Designing a minibinder for a bacterial DUF1330 protein

An arginine on one strand of the target, a bacterial DUF1330 domain-containing protein, offers a binder both a surface to lean on and a hydrogen-bond partner. Beside it lie a hydrophobic patch and a helix dotted with alanines and glutamates.

Target sequence: MQYSVEVFINLYGSGEGLPTTTQWETLLKGDMNSPLTVVNFFKLKDRADTTLTNGKEMTGSEAFATYAETSVPKVSEVGGHFLLRGTVEGNLIGNDSTQWDIIAIGQYPQREYFLKLFKDDEYQKAFKFRRAALEKQNVFLINAM

Starting binder, 63 residues: SRERDERAALALAFRANDEDLLRFLKSGKGGSPSSLYEYLRKRGYSEEEAEAAVLFYFFFFAP

Every structure and binding effect described here is computed, and none has been measured.

The starting binder meets the target through its third and fourth helices. Each design below makes substitutions in the current lead, the best binder up to that point. Substituted positions always belong to the binder.

1. What happens with Y to V at position 37 and F to P at position 58? Binder Y37, in the third helix, rests on target E62, while F58, in the fourth, covers target A65 and E69. The predicted effect is strongly negative, and no reliable binding arrangement emerges. Proline probably distorts the helix, though the smaller valine may also contribute.

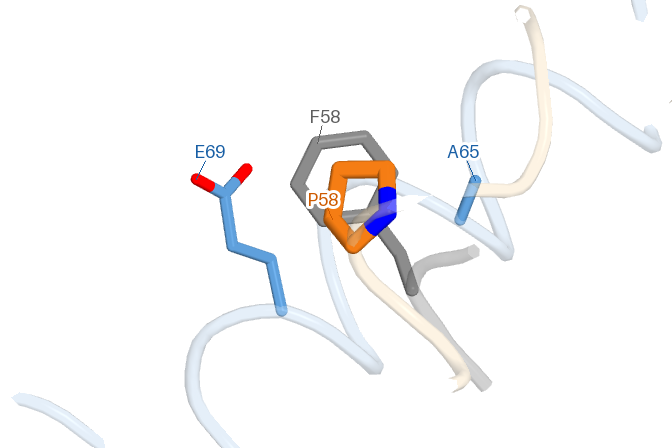
F to P at position 58 beside target A65 and E69, with the old side chain gray, the new one orange and target residues blue. Only one of the repeated predictions is pictured each time, with dashes for its possible hydrogen bonds; the text follows the consensus of the predictions, so the two can differ.

2. How about A to L at position 8, a first-helix site without steady target contact, and Y to R at position 37, against target E62? This pair is expected to reduce affinity greatly. Arginine could in principle pair with the glutamate, but the complex is too uncertain to show it. Opposite charge may be a poor substitute for a ring here.

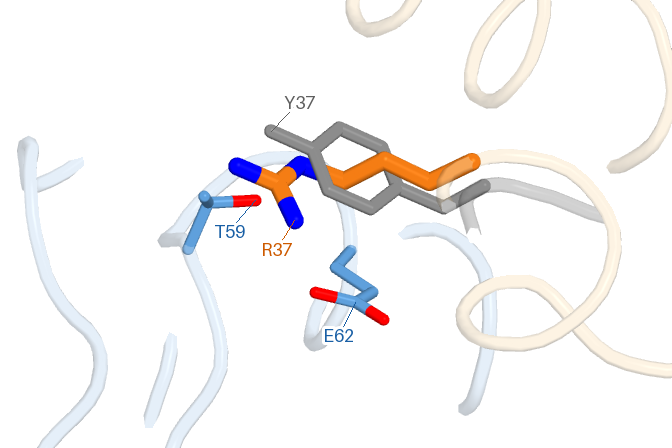
Y to R at position 37, near target T59 and E62.

3. Binder S34 hydrogen-bonds to target K56 and E62, and binder F58 lies over the target helix. What follows from S to T at position 34 and F to G at position 58? Predicted affinity falls sharply, leaving the binder without a clear placement. Glycine removes the ring and tends to loosen helices, a plausible cause.

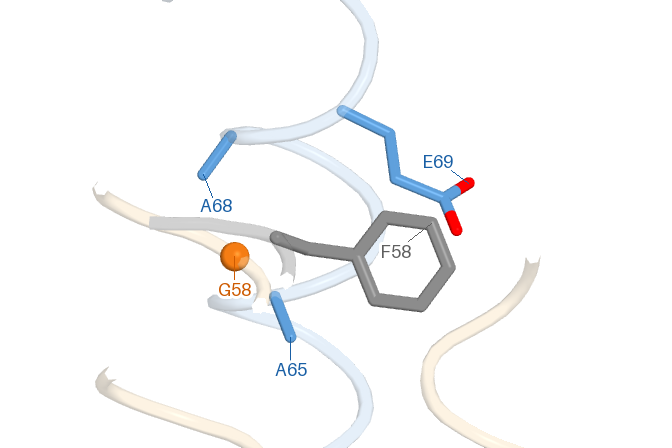
F to G at position 58, with target A65, A68 and E69.

4. What of Y to W at position 37, against target E62, with F to L at position 59? Binder F59 nestles among target F64, A68, V72, F82, R85 and A104. The predicted effect is large and negative, with no dependable complex. Leucine may underfill this mostly hydrophobic pocket, or tryptophan may crowd its own site.

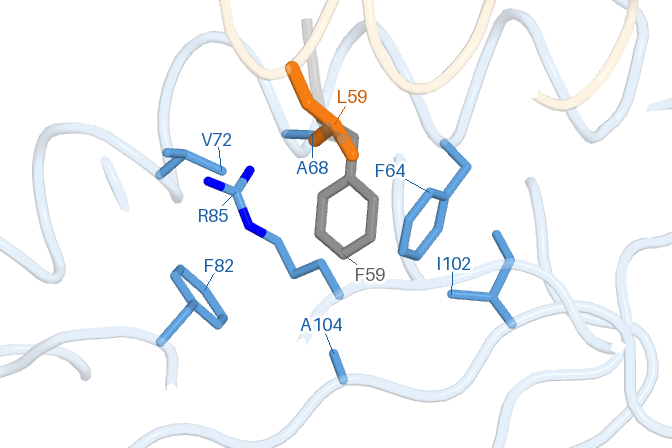
F to L at position 59, among target F64, V72, F82 and R85.

5. Binder P33 touches target A65, T66 and E69, binder L55 meets target S61 and F64, and F59 occupies the pocket. How do P to T at position 33, L to I at position 55 and F to N at position 59 fare? They are expected to reduce affinity severely, and the docking becomes uncertain. Polar asparagine in a greasy pocket is one suspect.

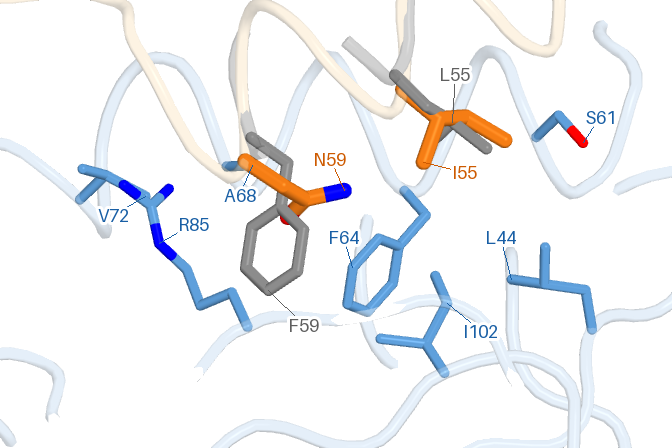
F to N at position 59 and L to I at position 55, near target S61, F64 and R85.

6. Suppose the substitutions are E to R at position 47, which grazes target R47 and T59, and L to E at position 55, which lies on target S61 and F64? Modelled binding suffers greatly, and no convincing interface forms. Arginine might repel target R47, while glutamate would be costly to bury against an aromatic ring.

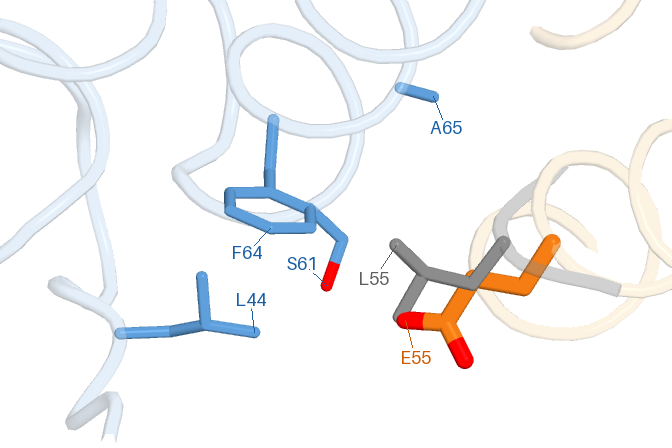
L to E at position 55, overlaid on the earlier design's pose near target S61 and F64.

7. What comes of Y to F at position 37, E to Q at position 47 and F to L at position 58? The old residues respectively meet target E62, brush R47 and T59, and cover A65 and E69. The predicted effect is strongly negative. All three changes are conservative, and without a trustworthy complex, contacts cannot explain the loss.

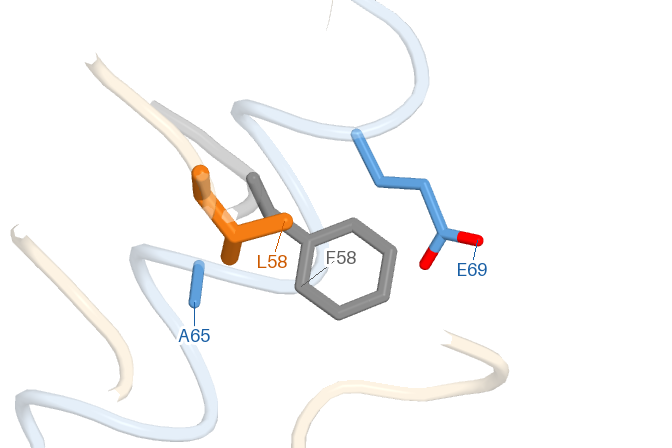
F to L at position 58, beside target A65 and E69.

8. Binder L55 sits against target S61 and F64, and binder F60 lies across target strand residues R85, G86, T87 and I102. Where do L to E at position 55 and F to N at position 60 lead? Expected affinity drops steeply, with the binding arrangement unresolved. Making both side chains polar probably sacrifices hydrophobic burial.

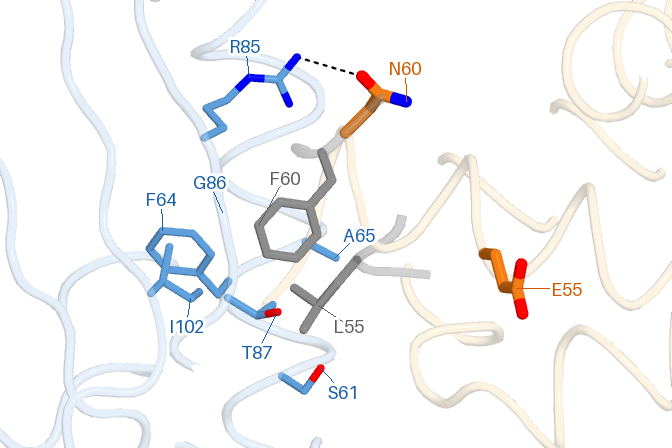
F to N at position 60 and L to E at position 55, with target F64, R85, T87 and I102.

9. What about F to Y at position 24, in the second helix and without steady target contact, and E to D at position 51, which hydrogen-bonds to target T59 and touches S61? The pair is expected to enhance affinity, and this becomes the current lead. Binder D51 keeps those contacts, Y24 stays off the target, and binder E47 gains a salt bridge to target R47. The shorter acid may let the helix settle better, though neither substitution is tested alone.

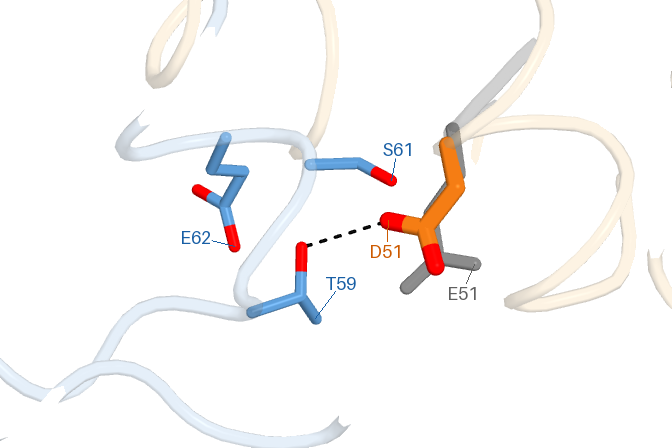
E to D at position 51, near target T59, S61 and E62.

10. Binder R4 has no steady partner, P33 now touches target A65 and T66, and S34 bonds to target K56 and E62. How do R to F at position 4, P to A at position 33 and S to T at position 34 compare? The predicted effect is roughly neutral, so the current lead stays. Binder A33 adds a backbone hydrogen bond to target E69, and binder E38 a salt bridge to target K56. Losses may offset these gains: T34 touches K56 without bonding to it, and binder Y37 and F58 leave target T59 and A65, respectively.

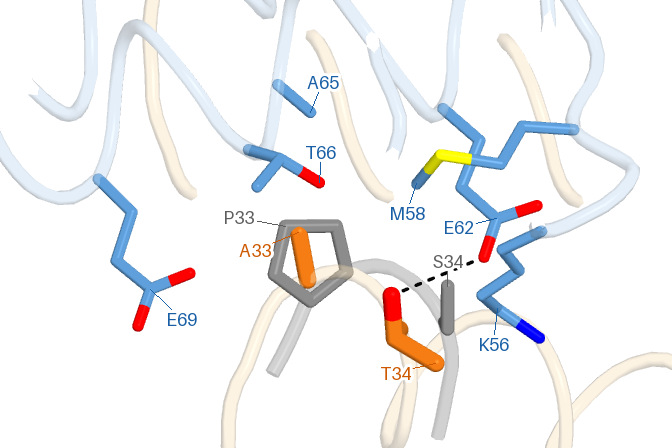
P to A at position 33 and S to T at position 34, with target K56, E62 and E69.

11. What results from S to T at position 32, a loop site skimming target E69, and V to A at position 54, which now rests on target S61 and A65? A large reduction in affinity is predicted, with no settled complex. Alanine may be too small to bridge the gap between the helices.

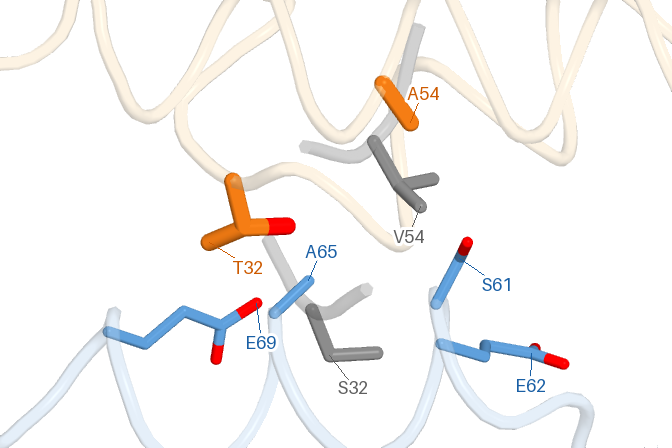
V to A at position 54 and S to T at position 32, near target S61, A65 and E69.

12. How does the binder respond to R to F at position 4, off the interface, S to T at position 34, facing target K56 and E62, and F to L at position 58, over target A65 and E69? The predicted effect is heavily negative, and the placement is unreliable. Design 10 tolerates the first two substitutions, so suspicion falls on losing the F58 ring.

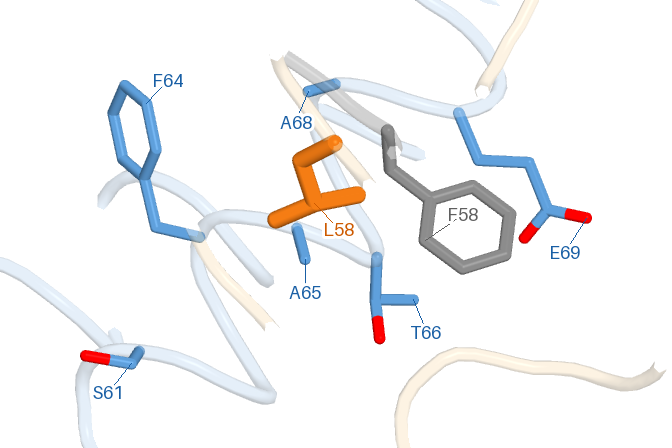
F to L at position 58, overlaid on the earlier design's pose near target A65 and E69.

13. Binder P33 touches target A65 and T66, binder E48 has no steady partner, and loop residue A62 makes a backbone hydrogen bond to target R85. What do P to A at position 33, E to K at position 48 and A to T at position 62 bring? The predicted effect is positive, and all three carry forward. Binder A33 bonds to target E69, plausibly through the backbone NH that proline lacks. Binder T62 adds a hydrogen bond to target R85 and contact with V72, while K48 remains free. Target A65 now meets binder L55 in place of F58. The credit cannot be divided.

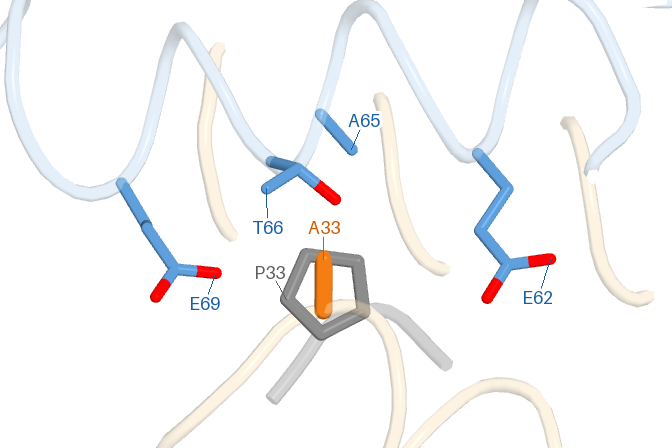
P to A at position 33, with target A65, T66 and E69.

14. Neither R4 nor G31, both in binder loops, steadily touches the target. What is the effect of R to F at position 4 and G to R at position 31? Together they are expected to enhance affinity, and both join the current lead. Binder R31 only brushes target E69, F4 finds no partner, and T62 loses a hydrogen bond to target R85. Attraction to the acidic target helix may help, but the contacts explain little.

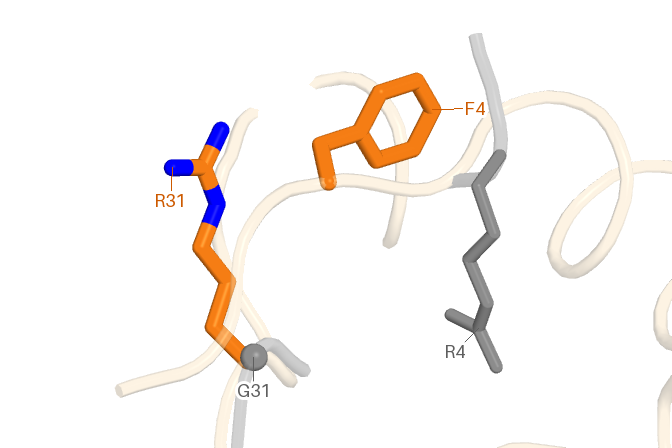
G to R at position 31 and R to F at position 4, with no target residue close enough to draw.

15. Binder S32 grazes target E69, S34 bonds to target K56 and E62, and D51 engages target T59 and S61. What happens with S to T at position 32, S to T at position 34 and D to S at position 51? Predicted affinity is much lower. Binder T32 settles on E69 and T62 gains a backbone bond to target R85, but T34 makes neither of serine's hydrogen bonds, and S51 keeps only the bond to T59. These losses probably outweigh the gains.

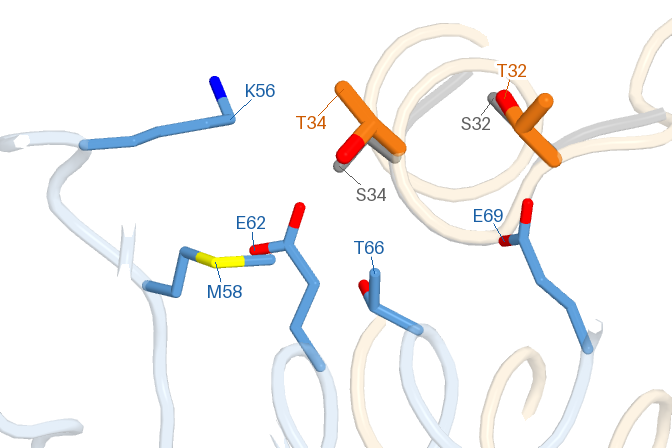
S to T at positions 34 and 32, near target K56, E62 and E69.

16. What if S to T at position 32, near target E69, and D to S at position 51, on target T59 and S61, accompany F to Y at position 56, which lacks steady contact? The predicted effect is negative, though less so than in design 15. Binder T32 rests on E69, Y56 stays unengaged, and T62 regains a bond to target R85. Binder S51 again loses aspartate's packing, while keeping S34 may soften the cost.

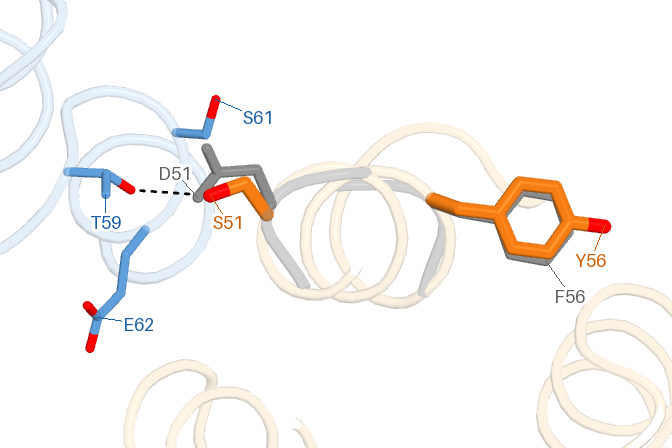
D to S at position 51 and F to Y at position 56, with target T59, S61 and E62.

17. How does A to I at position 8, off the interface, combine with D to S at position 51, against target T59 and S61? This design is expected to reduce affinity greatly. Binder S51 retains only its hydrogen bond and L55 leaves target A65, although T62 gains contacts with target V72 and R85. Serine at 51 recurs in three setbacks, suggesting that aspartate's bulk or charge matters.

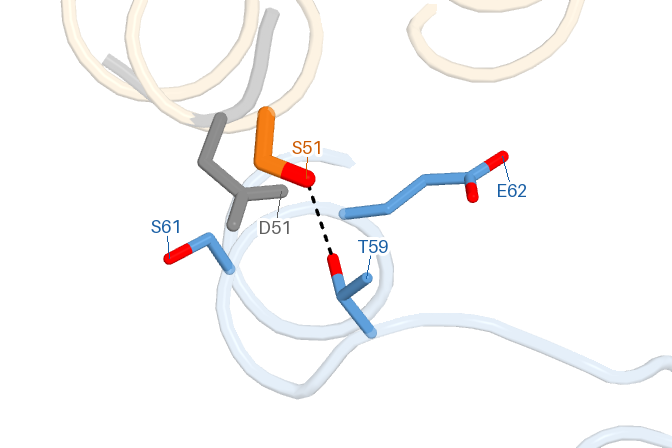
D to S at position 51, beside target T59, S61 and E62.

18. Binder R2 skims target E69, L55 touches target S61, F64 and A65, and F59 fills the pocket. What follows from R to Y at position 2, L to K at position 55 and F to Q at position 59? The predicted effect is strongly negative, with no credible complex. Lysine and glutamine likely shed water at a cost this nonpolar surface cannot repay.

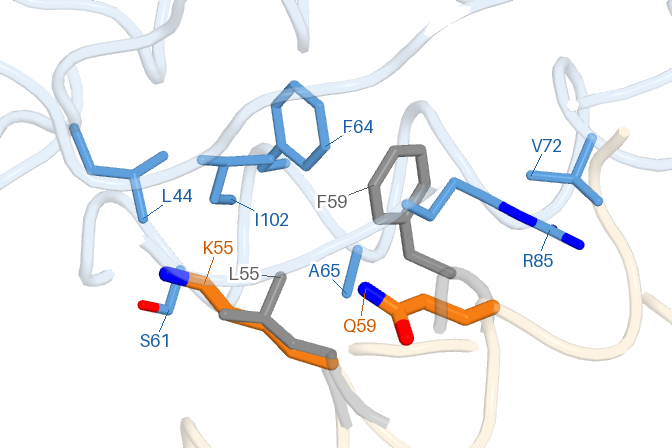
F to Q at position 59 and L to K at position 55, overlaid on the earlier design's pose near target F64, V72 and R85.

Design 14 is the best overall, with a confidently modelled interface and far better predicted binding than the start. It carries F4, Y24, R31, A33, K48, D51 and T62.

Final sequence: SREFDERAALALAFRANDEDLLRYLKSGKGRSASSLYEYLRKRGYSEKEADAAVLFYFFFFTP

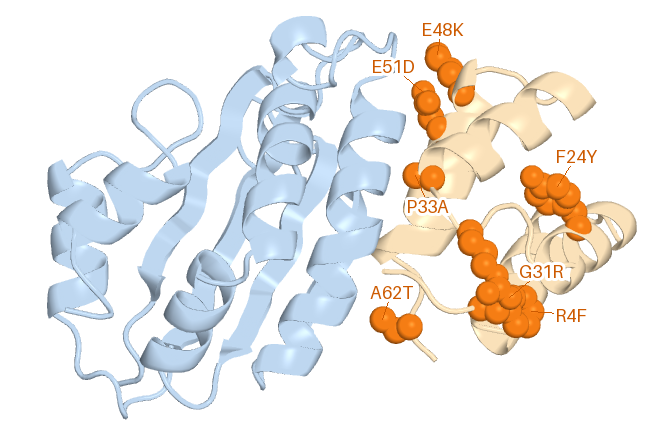
The whole final complex, with the target pale blue, the binder pale orange and side chains that differ from the start as orange spheres.

The predictions favor a hydrophobic face on the binder's fourth helix: F59 in the pocket around target F64, V72 and F82, F60 across the strands by target R85, and V54, L55 and F58 along the target helix. Every design that alters this face fares far worse, though always with more than one substitution.

Around that core, they favor closely fitted polar groups: serine at 34 for target K56 and E62, aspartate at 51 for target T59 and S61, and glutamate at 47 for target R47. Tyrosine stays at 37 against target E62, and alanine at 33 permits a backbone bond to target E69. Threonine at 62 and arginine at 31 accompany predicted gains, with their individual roles uncertain. The changes to avoid are polar, smaller or helix-breaking residues on the hydrophobic face, serine at 51, and probably any replacement of Y37.